# Reading an Antibody Interface, One Candidate at a Time

The target is a putative small secreted protein from Abyssicoccus albus: MNKKWIIIGSTVLASLLLTRSVATFIDQEQNELHAFKALKKVKAEFSEYTDAYIIYKTEKESHLGVTQKIYTGEISTDSKRYLFKVNATTLEIISITEQ

The starting template is an antibody Fv, HC and LC, each numbered sequentially along the chain shown: VH: QVQLQQSGPGLVKPSGTLSLTCAVSGASISDFFLYSWVRQSPGRGLEWIGGIYSDGNASYSPSLKSRVTMSVDQPKNQFSLHLTSVTAADTAVYYCARILTSSHYWGQGTLVTVSS VL: DIQLTQSPSSLSVSVGDRVTITCRASQAIYKGLAWYQQKPGKAPKLLLYAADNLKSGVPSRFSGSGSGTDFTLTISSLQPEDFATYYCQHEGMPGFFGGGTKVEIK

Here is the predicted structure of the unmutated complex.
């Protein structure tokens, strides 16, 4: 699994805040297109998988004191299952966690 | 508003090819959505046939994959199903669908009868 | 591949009854499950998505719960228009359906 998306820092948060302002003008109808793009970004972190899906409705989550909308979904390999979270505004992967 | 309109013959001869087309209006297929075909034999449950993303990546039901193909025609804003070597067991109502969690859209359904 | 086992296959019930239908996934699927209602001669109608999110316009007597492998659709007080067949579906690819539950008048 690629670890580049684990980067923590002010650069990611500053990008999230700026993009969150733009996403406030994007209405809910575009949320489904963003979910599909988020799923594709997660799939790219895996050389192969047997199942993948994303939950199109966003959830609100506080991260470092900032409330943000996230997509949640799962991607599975042969014997392992991973829960992922993606920032719905920036499409940055927040986490991929083995279940 | 997104609408899915099915077309194609409702009668197919045994060993022939079932071919159906789903025309999408109110949205472009070039949007990254999952497009699928589902069928239902008389008196039976829903059977997923296959799905295709707008980028052309497709997956088919294992029980049908040797006989099924799906395609997207982006210029015509259509996606299609082809099922070869049909038998009476393929007689069913066929539905096309664009499936995302909050905006599931279904075609009107097409009864396809495989006649002897 | 995620296979779904739906139970019961049929129910014989009366108006006003609480109805519970279960769907079991062959492996854990967080909340990637949808519920549909189908009446004869009609396309399936989405009721719930992501296990417990009610589709806009669906009556509040319908609810869903579960995560992992065990999912439940509940109708709190059955109405005459609720006699139908109900299906669960995994919201992945492949998106297999459960075998269906026919809810019939007693």
């Amino acid at each position: 699994m690629n670890k580049k998306w684990i980067i923590i820092g002010s650069t990611v948060l500053a990008s999230l805040l700026l993009t969150r302002s733009v996403a406030t003008f994007i209405d809910q109808e575009q949320n489904e297109l963003h979910a599909f793009k988020a799923l594709k970004k997660v799939k790219a972190e895996f050389s192969e998988y047997t199942d993948a899906y994303i939950i199109y409705k966003t959830e609100k989550e506080s991260h470092l004191g900032v409330t943000q909308k996230i997509y949640t979904g799962e991607i599975s390999t042969d014997s392992k299952r991973y829960l992922f979270k993606v920032n719905a505004t920036t499409l940055e992967i927040i986490s991929i966690t083995e279940q | 508003q997104v609408q899915l309109q099915q077309s194609g013959p409702g009668l197919v001869k045994p060993s022939g090819t079932l071919s159906l087309t789903c025309a999408v209006s109110g949205a472009s297929i070039s949007d990254f959505f999952l497009y699928s075909w589902v069928r239902q034999s008389p008196g039976r449950g829903l059977e997923w046939i296959g799905g295709i993303y707008s980028d052309g990546n497709a997956s088919y039901s294992p029980s049908l994959k040797s006989r099924v193909t799906m395609s997207v025609d982006q210029p015509k804003n259509q996606f299609s199903l082809h099922l070869t070597s049909v038998t009476a067991a393929d007689t069913a109502v066929y539905y096309c669908a664009r499936i995302l969690t909050s905006s599931h859209y279904w075609g009107q359904g097409t009864l396809v009868t495989v006649s002897s | 591949d995620i296979q779904l086992t739906q139970s019961p296959s049929s129910l014989s019930v009366s108006v006003g009854d609480r109805v519970t239908i279960t769907c079991r996934a062959s492996q854990a699927i967080y909340k990637g499950l949808a519920w549909y209602q189908q009446k004869p001669g009609k396309a399936p109608k989405l009721l719930l998505y992501a296990a417990d999110n009610l589709k806009s316009g669906v009556p509040s007597r319908f609810s869903g719960s579960g995560s992992g492998t065990d999912f439940t659709l509940t109708i709190s007080s059955l109405q005459p228009e609720d006699f139908a067949t109900y299906y669960c579906q995994h919201e992945g690819m492949p998106g297999f359906f459960g075998g269906g539950t026919k809810v019939e008048i007693k």

Nothing here was tested in the laboratory: the structures, and every effect on binding, are computed by a model.

## CDR-H3 and the light-chain loops

The first candidate carries HC Y53M, HC T101I and LC P94R. In the template, HC T101 hydrogen-bonds to the backbone of target Y56 and packs against that residue, while HC Y53 lightly meets target K43 and LC P94 grazes target D51. Do these substitutions help?

Prediction: the candidate is predicted to bind worse, so the template stands. The model finds no placement it trusts, leaving no new contacts to read. One likely factor is that isoleucine lacks the hydroxyl with which T101 makes its hydrogen bond.

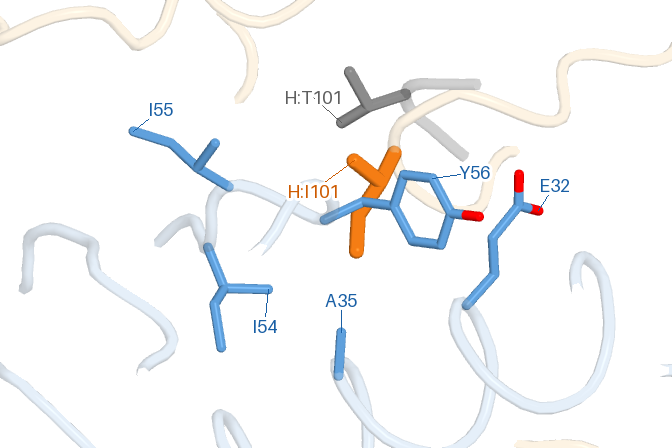
HC T101I near target residues E32, I54, I55 and Y56, with the old side chain in gray, the new one in orange and the target in blue. The close-ups each come from a single predicted structure, whose polar contacts are dashed; the text follows the consensus of the predictions, so the two can differ.

What of HC Y53L + HC S103D + LC G32R? The old residues touch the target only lightly: HC Y53 at K43, HC S103 at E32 and LC G32 at Y53.

Prediction: this is a far poorer predicted binder, and the template is kept. Again no reliable pose emerges. HC D103 would bring a negative charge near target E32, also negative, which may contribute.

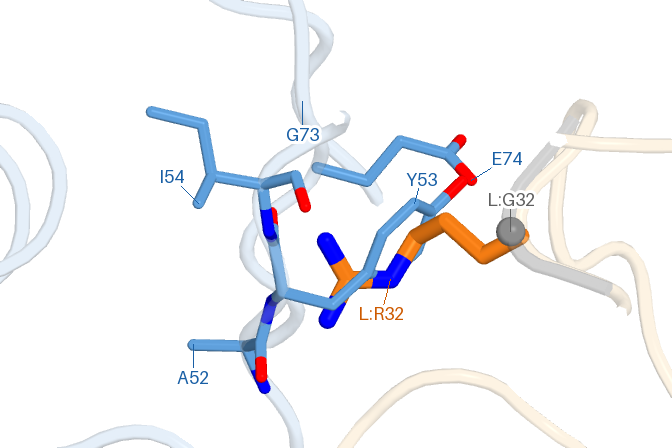
LC G32R laid onto the earlier design's pose, near target residues Y53, I54 and E74.

The next candidate joins HC T101F, LC Y30N and LC N53S. HC T101 has the Y56 contacts described above. LC Y30 packs on target I55, T72, E74 and L83, with a backbone hydrogen bond to E74, and LC N53 hydrogen-bonds to target K57. Is trading these away worthwhile?

Prediction: it is predicted to bind far better and becomes the new template. The pose shifts. HC F101 now packs on target E32, F36 and Y56, LC N30 packs on Y53 and I55, and LC S53 keeps the hydrogen bond to K57. Elsewhere, HC R98 forms a salt bridge with target E29, HC L100 reaches F36 and LC I2 meets D51, while LC A50 leaves I55. The larger aromatic at HC 101 plausibly helps, but the three substitutions are not separated.

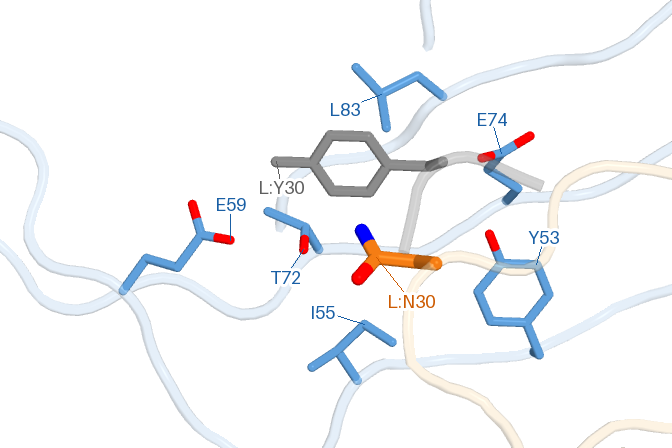
LC Y30N near target residues Y53, I55, T72, E74 and L83.

## The core of CDR-H3 and its neighbors

Now consider HC I99K + LC H90N + LC P94E. HC I99 lies close to target F36 with little contact, LC H90 hydrogen-bonds to target D51 and packs on Y53, and LC P94 skims T50 and D51. Can this corner take more polar side chains?

Prediction: the candidate is predicted to bind far worse, and the template remains. No dependable pose is available. LC E94 would place a negative charge near target D51, a likely source of repulsion.

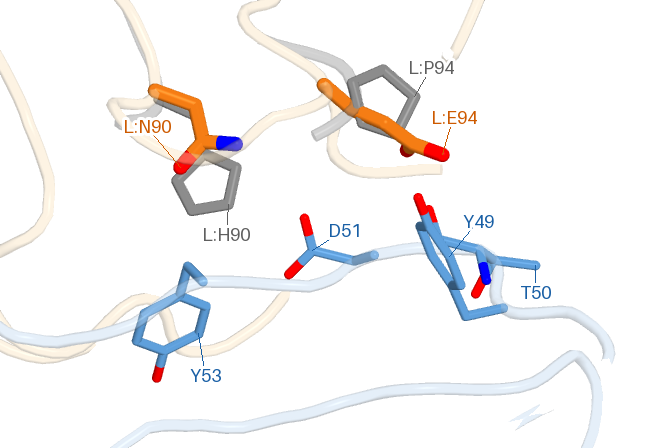
LC P94E and LC H90N laid onto the earlier design's pose, near target residues Y49, T50, D51 and Y53.

HC S102T, LC A28P and LC G92I come next. HC S102 hydrogen-bonds to target Q28 and E32, with a further backbone hydrogen bond to E32. LC A28 makes a backbone hydrogen bond to target R81, and LC G92 just brushes D51, A52 and Y53. Is there room for larger residues?

Prediction: much worse predicted binding, with the template unchanged. The model cannot place the candidate with confidence. All three new side chains are bulkier, so crowding is a reasonable inference, though not one the model shows directly.

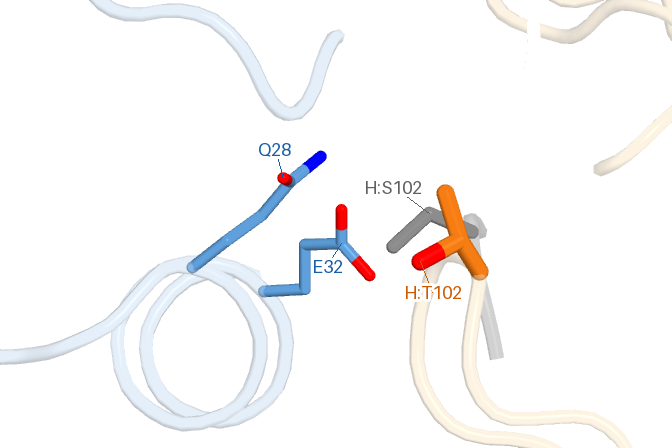
HC S102T laid onto the earlier design's pose, near target residues Q28 and E32.

Would HC D55S + HC F101Y + HC S102W do better? HC D55 forms a salt bridge with target K40, HC F101 packs on E32, F36 and Y56, and HC S102 holds its hydrogen bonds to Q28 and E32.

Prediction: this candidate is a far poorer predicted binder and is set aside. Its pose is too uncertain to interpret. Serine at HC 55 has no charge to pair with target K40, which probably costs something.

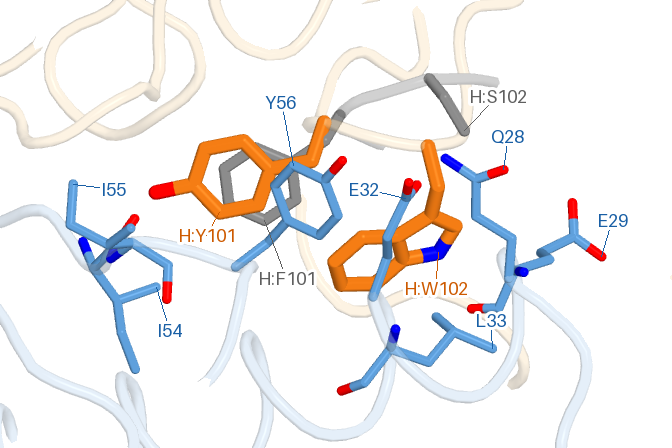
HC F101Y and HC S102W laid onto the earlier design's pose, near target residues Q28, E32, L33 and Y56.

## CDR-H1 beside the CDR-H3 aromatic

HC F33Y, HC F101Y and LC K31Y probe aromatic residues across the interface. HC F33 packs on target E29 and L33, HC F101 on E32, F36 and Y56, and LC K31 has only a passing contact with I55. Does a tyrosine at each site suit the target?

Prediction: it is predicted to bind far worse, so the template carries on. No trustworthy contacts replace the old ones. The hydroxyls added at the two phenylalanine sites may fit poorly where the old rings pack.

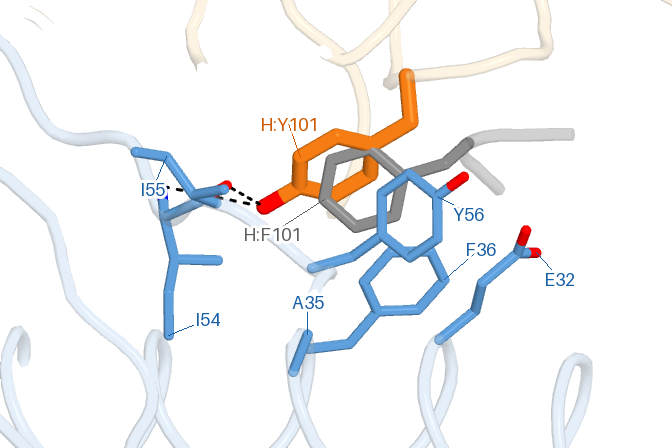
HC F101Y near target residues E32, F36, I54, I55 and Y56.

What if HC F33Y is joined by HC F101K and LC A28I? The old residues are the E29 and L33 packer, the E32, F36 and Y56 packer, and the alanine whose backbone hydrogen-bonds to target R81.

Prediction: predicted binding falls sharply, and the template is retained. The model offers no settled pose. A charged lysine is an unlikely substitute for phenylalanine beside target F36 and Y56, even with E32 nearby.

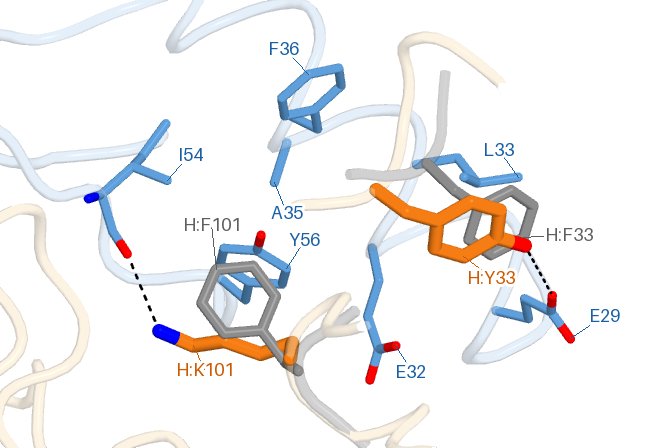
HC F101K and HC F33Y near target residues E29, E32, L33, F36 and Y56.

Next is HC L34K + HC F101Y + LC I29L. HC L34 packs on target F36, HC F101 on E32, F36 and Y56, and LC I29 on Y53. Which matters more here, keeping the shape or keeping the polarity?

Prediction: the candidate is a much poorer predicted binder, and the template holds. Its contacts cannot be read with confidence. HC K34 would set a charge where leucine packs on an aromatic ring, a plausible penalty.

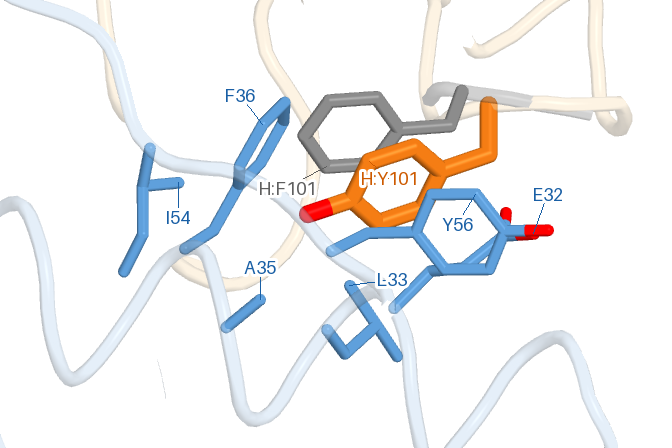
HC F101Y laid onto the earlier design's pose, near target residues E32, F36, I54 and Y56.

HC F33Y returns with HC F101I and LC S53N. HC F33 packs on target E29 and L33, HC F101 on E32, F36 and Y56, and LC S53 hydrogen-bonds to K57. Can a nonpolar but non-aromatic residue serve at HC 101?

Prediction: far worse predicted binding leaves the template in place. No firm pose results. Isoleucine stays nonpolar but gives up the aromatic ring, which may matter beside F36 and Y56; the mixture of substitutions prevents a clean verdict.

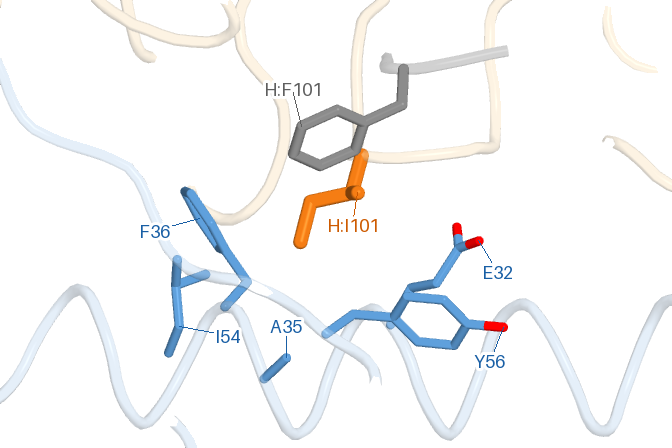
HC F101I near target residues E32, A35, F36, I54 and Y56.

## Around the lysines and the acidic helix face

Consider HC F32L, HC S102G and LC Y49I. HC F32 packs on target K37 and K40, HC S102 hydrogen-bonds to Q28 and E32, and LC Y49 hydrogen-bonds to Q28 while packing on Y56. Can simpler side chains do the same work?

Prediction: the candidate is predicted to bind far worse and is not adopted. This time the contacts are visible. HC L32 packs on target L33 and K37, LC I49 packs on E32 and Y56, and HC G102 has no lasting contact. HC D31 takes over the salt bridge to K40 from HC D55, HC Y53 hydrogen-bonds to K43 and HC F101 reaches A35, but HC F33 leaves E29 and LC I2 leaves D51. The lost hydrogen bonds from HC S102 and LC Y49 probably outweigh these gains.

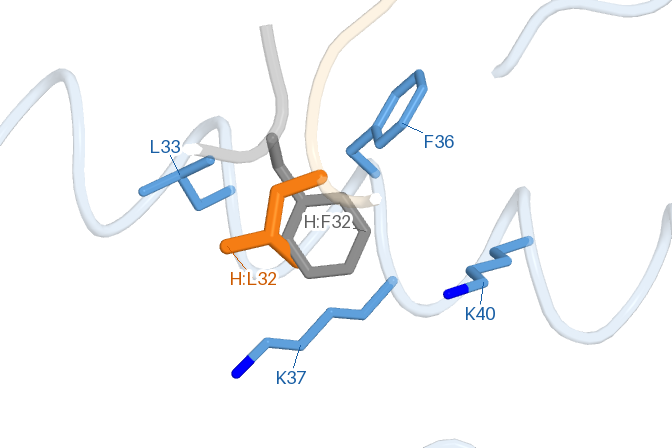
HC F32L near target residues L33, F36, K37 and K40.

HC F101I appears again, now with HC S103D and LC M93I. HC F101 packs on target E32, F36 and Y56, HC S103 hydrogen-bonds to E29, and LC M93 shares a backbone-to-backbone hydrogen bond with A52. Does an acid belong at HC 103?

Prediction: this is a far poorer predicted binder, and the template is unchanged. The pose is not reliable. HC D103 would face target E29 with a like charge, a likely drawback.

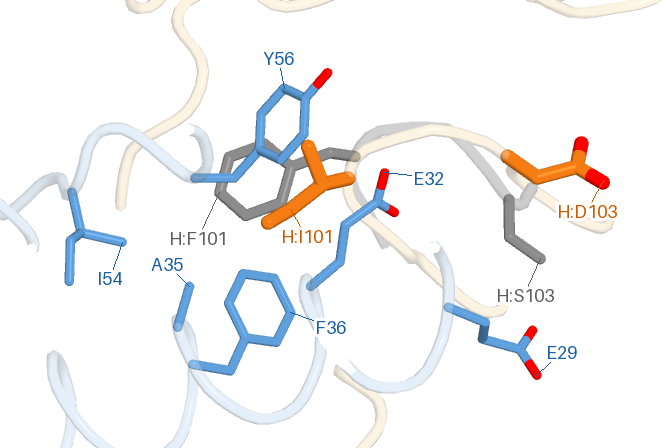
HC F101I and HC S103D laid onto the earlier design's pose, near target residues E29, E32, F36 and Y56.

How does HC L100T + LC A28S + LC S53T fare? HC L100 packs on target E32, L33 and F36, LC A28 gives its backbone hydrogen bond to R81, and LC S53 hydrogen-bonds to K57.

Prediction: predicted binding is much worse, and the template stays. No new contacts can be trusted. Threonine is smaller and more polar than leucine, so weaker packing at HC 100 is a sensible guess.

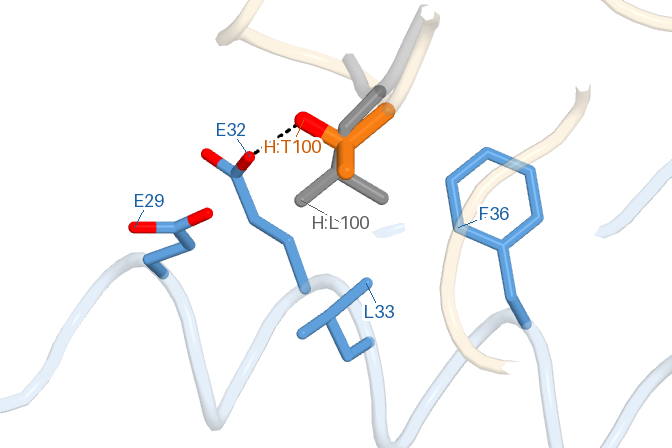
HC L100T near target residues E29, E32, L33 and F36.

HC F32Y, HC S102N and LC S53D form another candidate. HC F32 packs on target K37 and K40, HC S102 hydrogen-bonds to Q28 and E32, and LC S53 to K57. Does an acid beside K57 pay off?

Prediction: the candidate is predicted to bind far worse, leaving the template as it was. The model reaches no clear pose, and the contacts do not explain why: an acid near a lysine would ordinarily seem favorable.

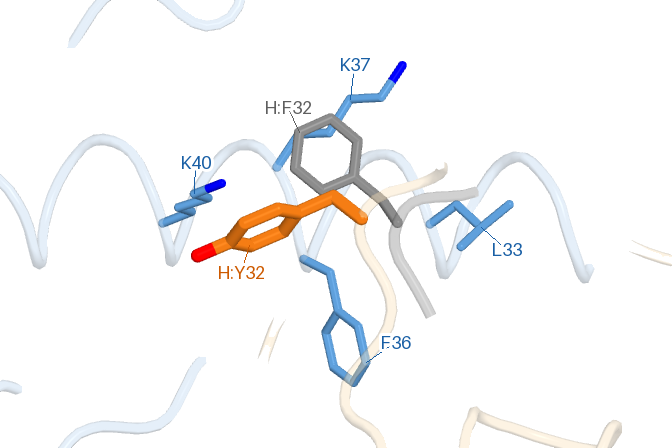
HC F32Y laid onto the earlier design's pose, near target residues L33, F36, K37 and K40.

## CDR-L3 facing K43, and HC 103 again

Take HC F32N + LC N30Y + LC M93D. HC F32 packs on target K37 and K40, LC N30 packs on Y53 and I55, and LC M93 shares its backbone hydrogen bond with A52. What might an acid do at LC 93?

Prediction: it is a far better predicted binder and becomes the template. LC D93 forms a salt bridge with target K43, hydrogen-bonds to and packs on Y49, and keeps the backbone bond to A52. HC N32 retains only K37, while LC Y30 still packs on Y53 and I55. HC Y53 gains packing on F36 and a hydrogen bond to K43, as HC F101 leaves F36. The opposite charges of D93 and K43 offer a likely reason, though the substitutions arrive together.

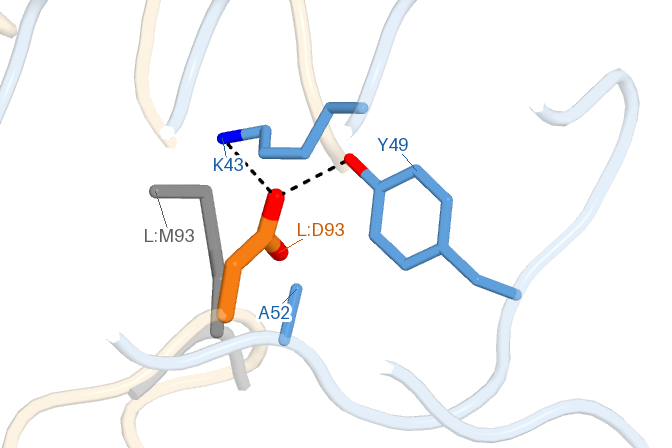
LC M93D near target residues K43, Y49 and A52.

Finally, do HC F33L, HC S103Q and LC H90V improve this template? HC F33 packs on target E29 and L33, HC S103 hydrogen-bonds to and packs on E29, and LC H90 hydrogen-bonds to D51 and packs on Y53.

Prediction: they are predicted to make binding far worse, and the template is kept. No confident contacts appear. Valine's side chain cannot replace the hydrogen bond from LC H90 to D51, which may be part of the loss.

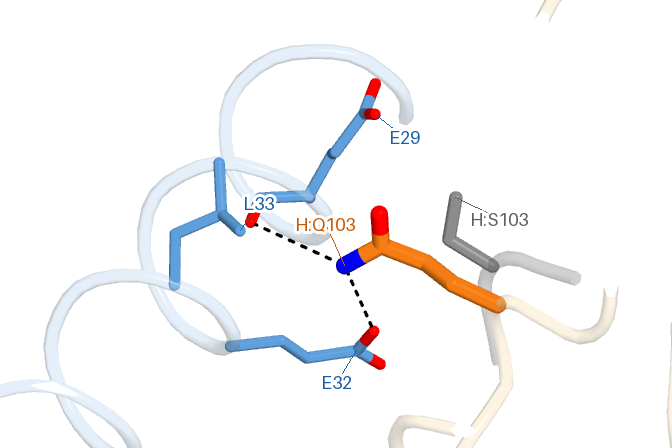
HC S103Q near target residues E29, E32 and L33.

The best design overall is therefore the candidate with HC F32N, LC N30Y and LC M93D, which also keeps HC T101F and LC N53S: VH: QVQLQQSGPGLVKPSGTLSLTCAVSGASISDNFLYSWVRQSPGRGLEWIGGIYSDGNASYSPSLKSRVTMSVDQPKNQFSLHLTSVTAADTAVYYCARILFSSHYWGQGTLVTVSS VL: DIQLTQSPSSLSVSVGDRVTITCRASQAIYKGLAWYQQKPGKAPKLLLYAADSLKSGVPSRFSGSGSGTDFTLTISSLQPEDFATYYCQHEGDPGFFGGGTKVEIK

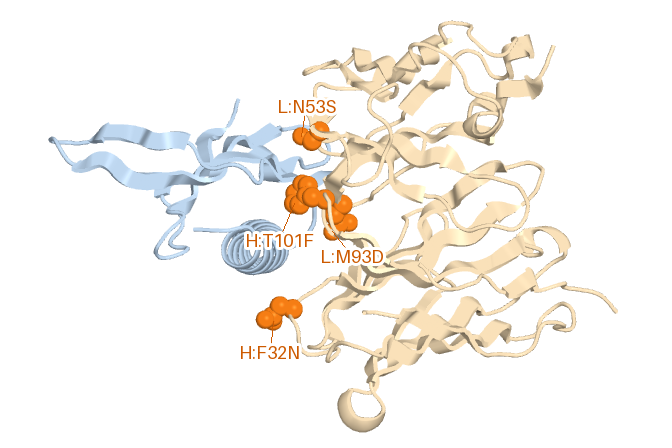
The whole final complex, with the target in pale blue, the binder in pale orange and the side chains that differ from the start as orange spheres.

## What this target wants from a binder

The predictions favor a nonpolar center on the heavy chain. HC F33, L34, L100 and F101 pack around target E29, E32, L33, F36 and Y56. Tyrosine, lysine and isoleucine at HC 101 all appear only in losing candidates, as do tyrosine and leucine at HC 33, so phenylalanine is the safer choice at both. Every one of those tests includes other substitutions.

Around that center, charge and polarity should match the target. HC R98 pairs with target E29, HC D55 with K40 and LC D93 with K43. Small serines at HC 102 and 103 hydrogen-bond to the Q28, E29 and E32 stretch; no replacement tried at either site succeeds, and an acid at HC 103 looks especially doubtful. LC H90 and LC Y49 supply hydrogen bonds to D51 and Q28 that are best kept.

Some positions seem more flexible. LC 30 appears as both asparagine and tyrosine in improved candidates, and HC 32 accepts asparagine in the final design, although leucine and tyrosine there fall in losing sets. The predictions advise against putting charge into the nonpolar center, acids near the target's own acids, or bulk at LC G32 and G92. Because substitutions were always combined, these are leads to test one at a time.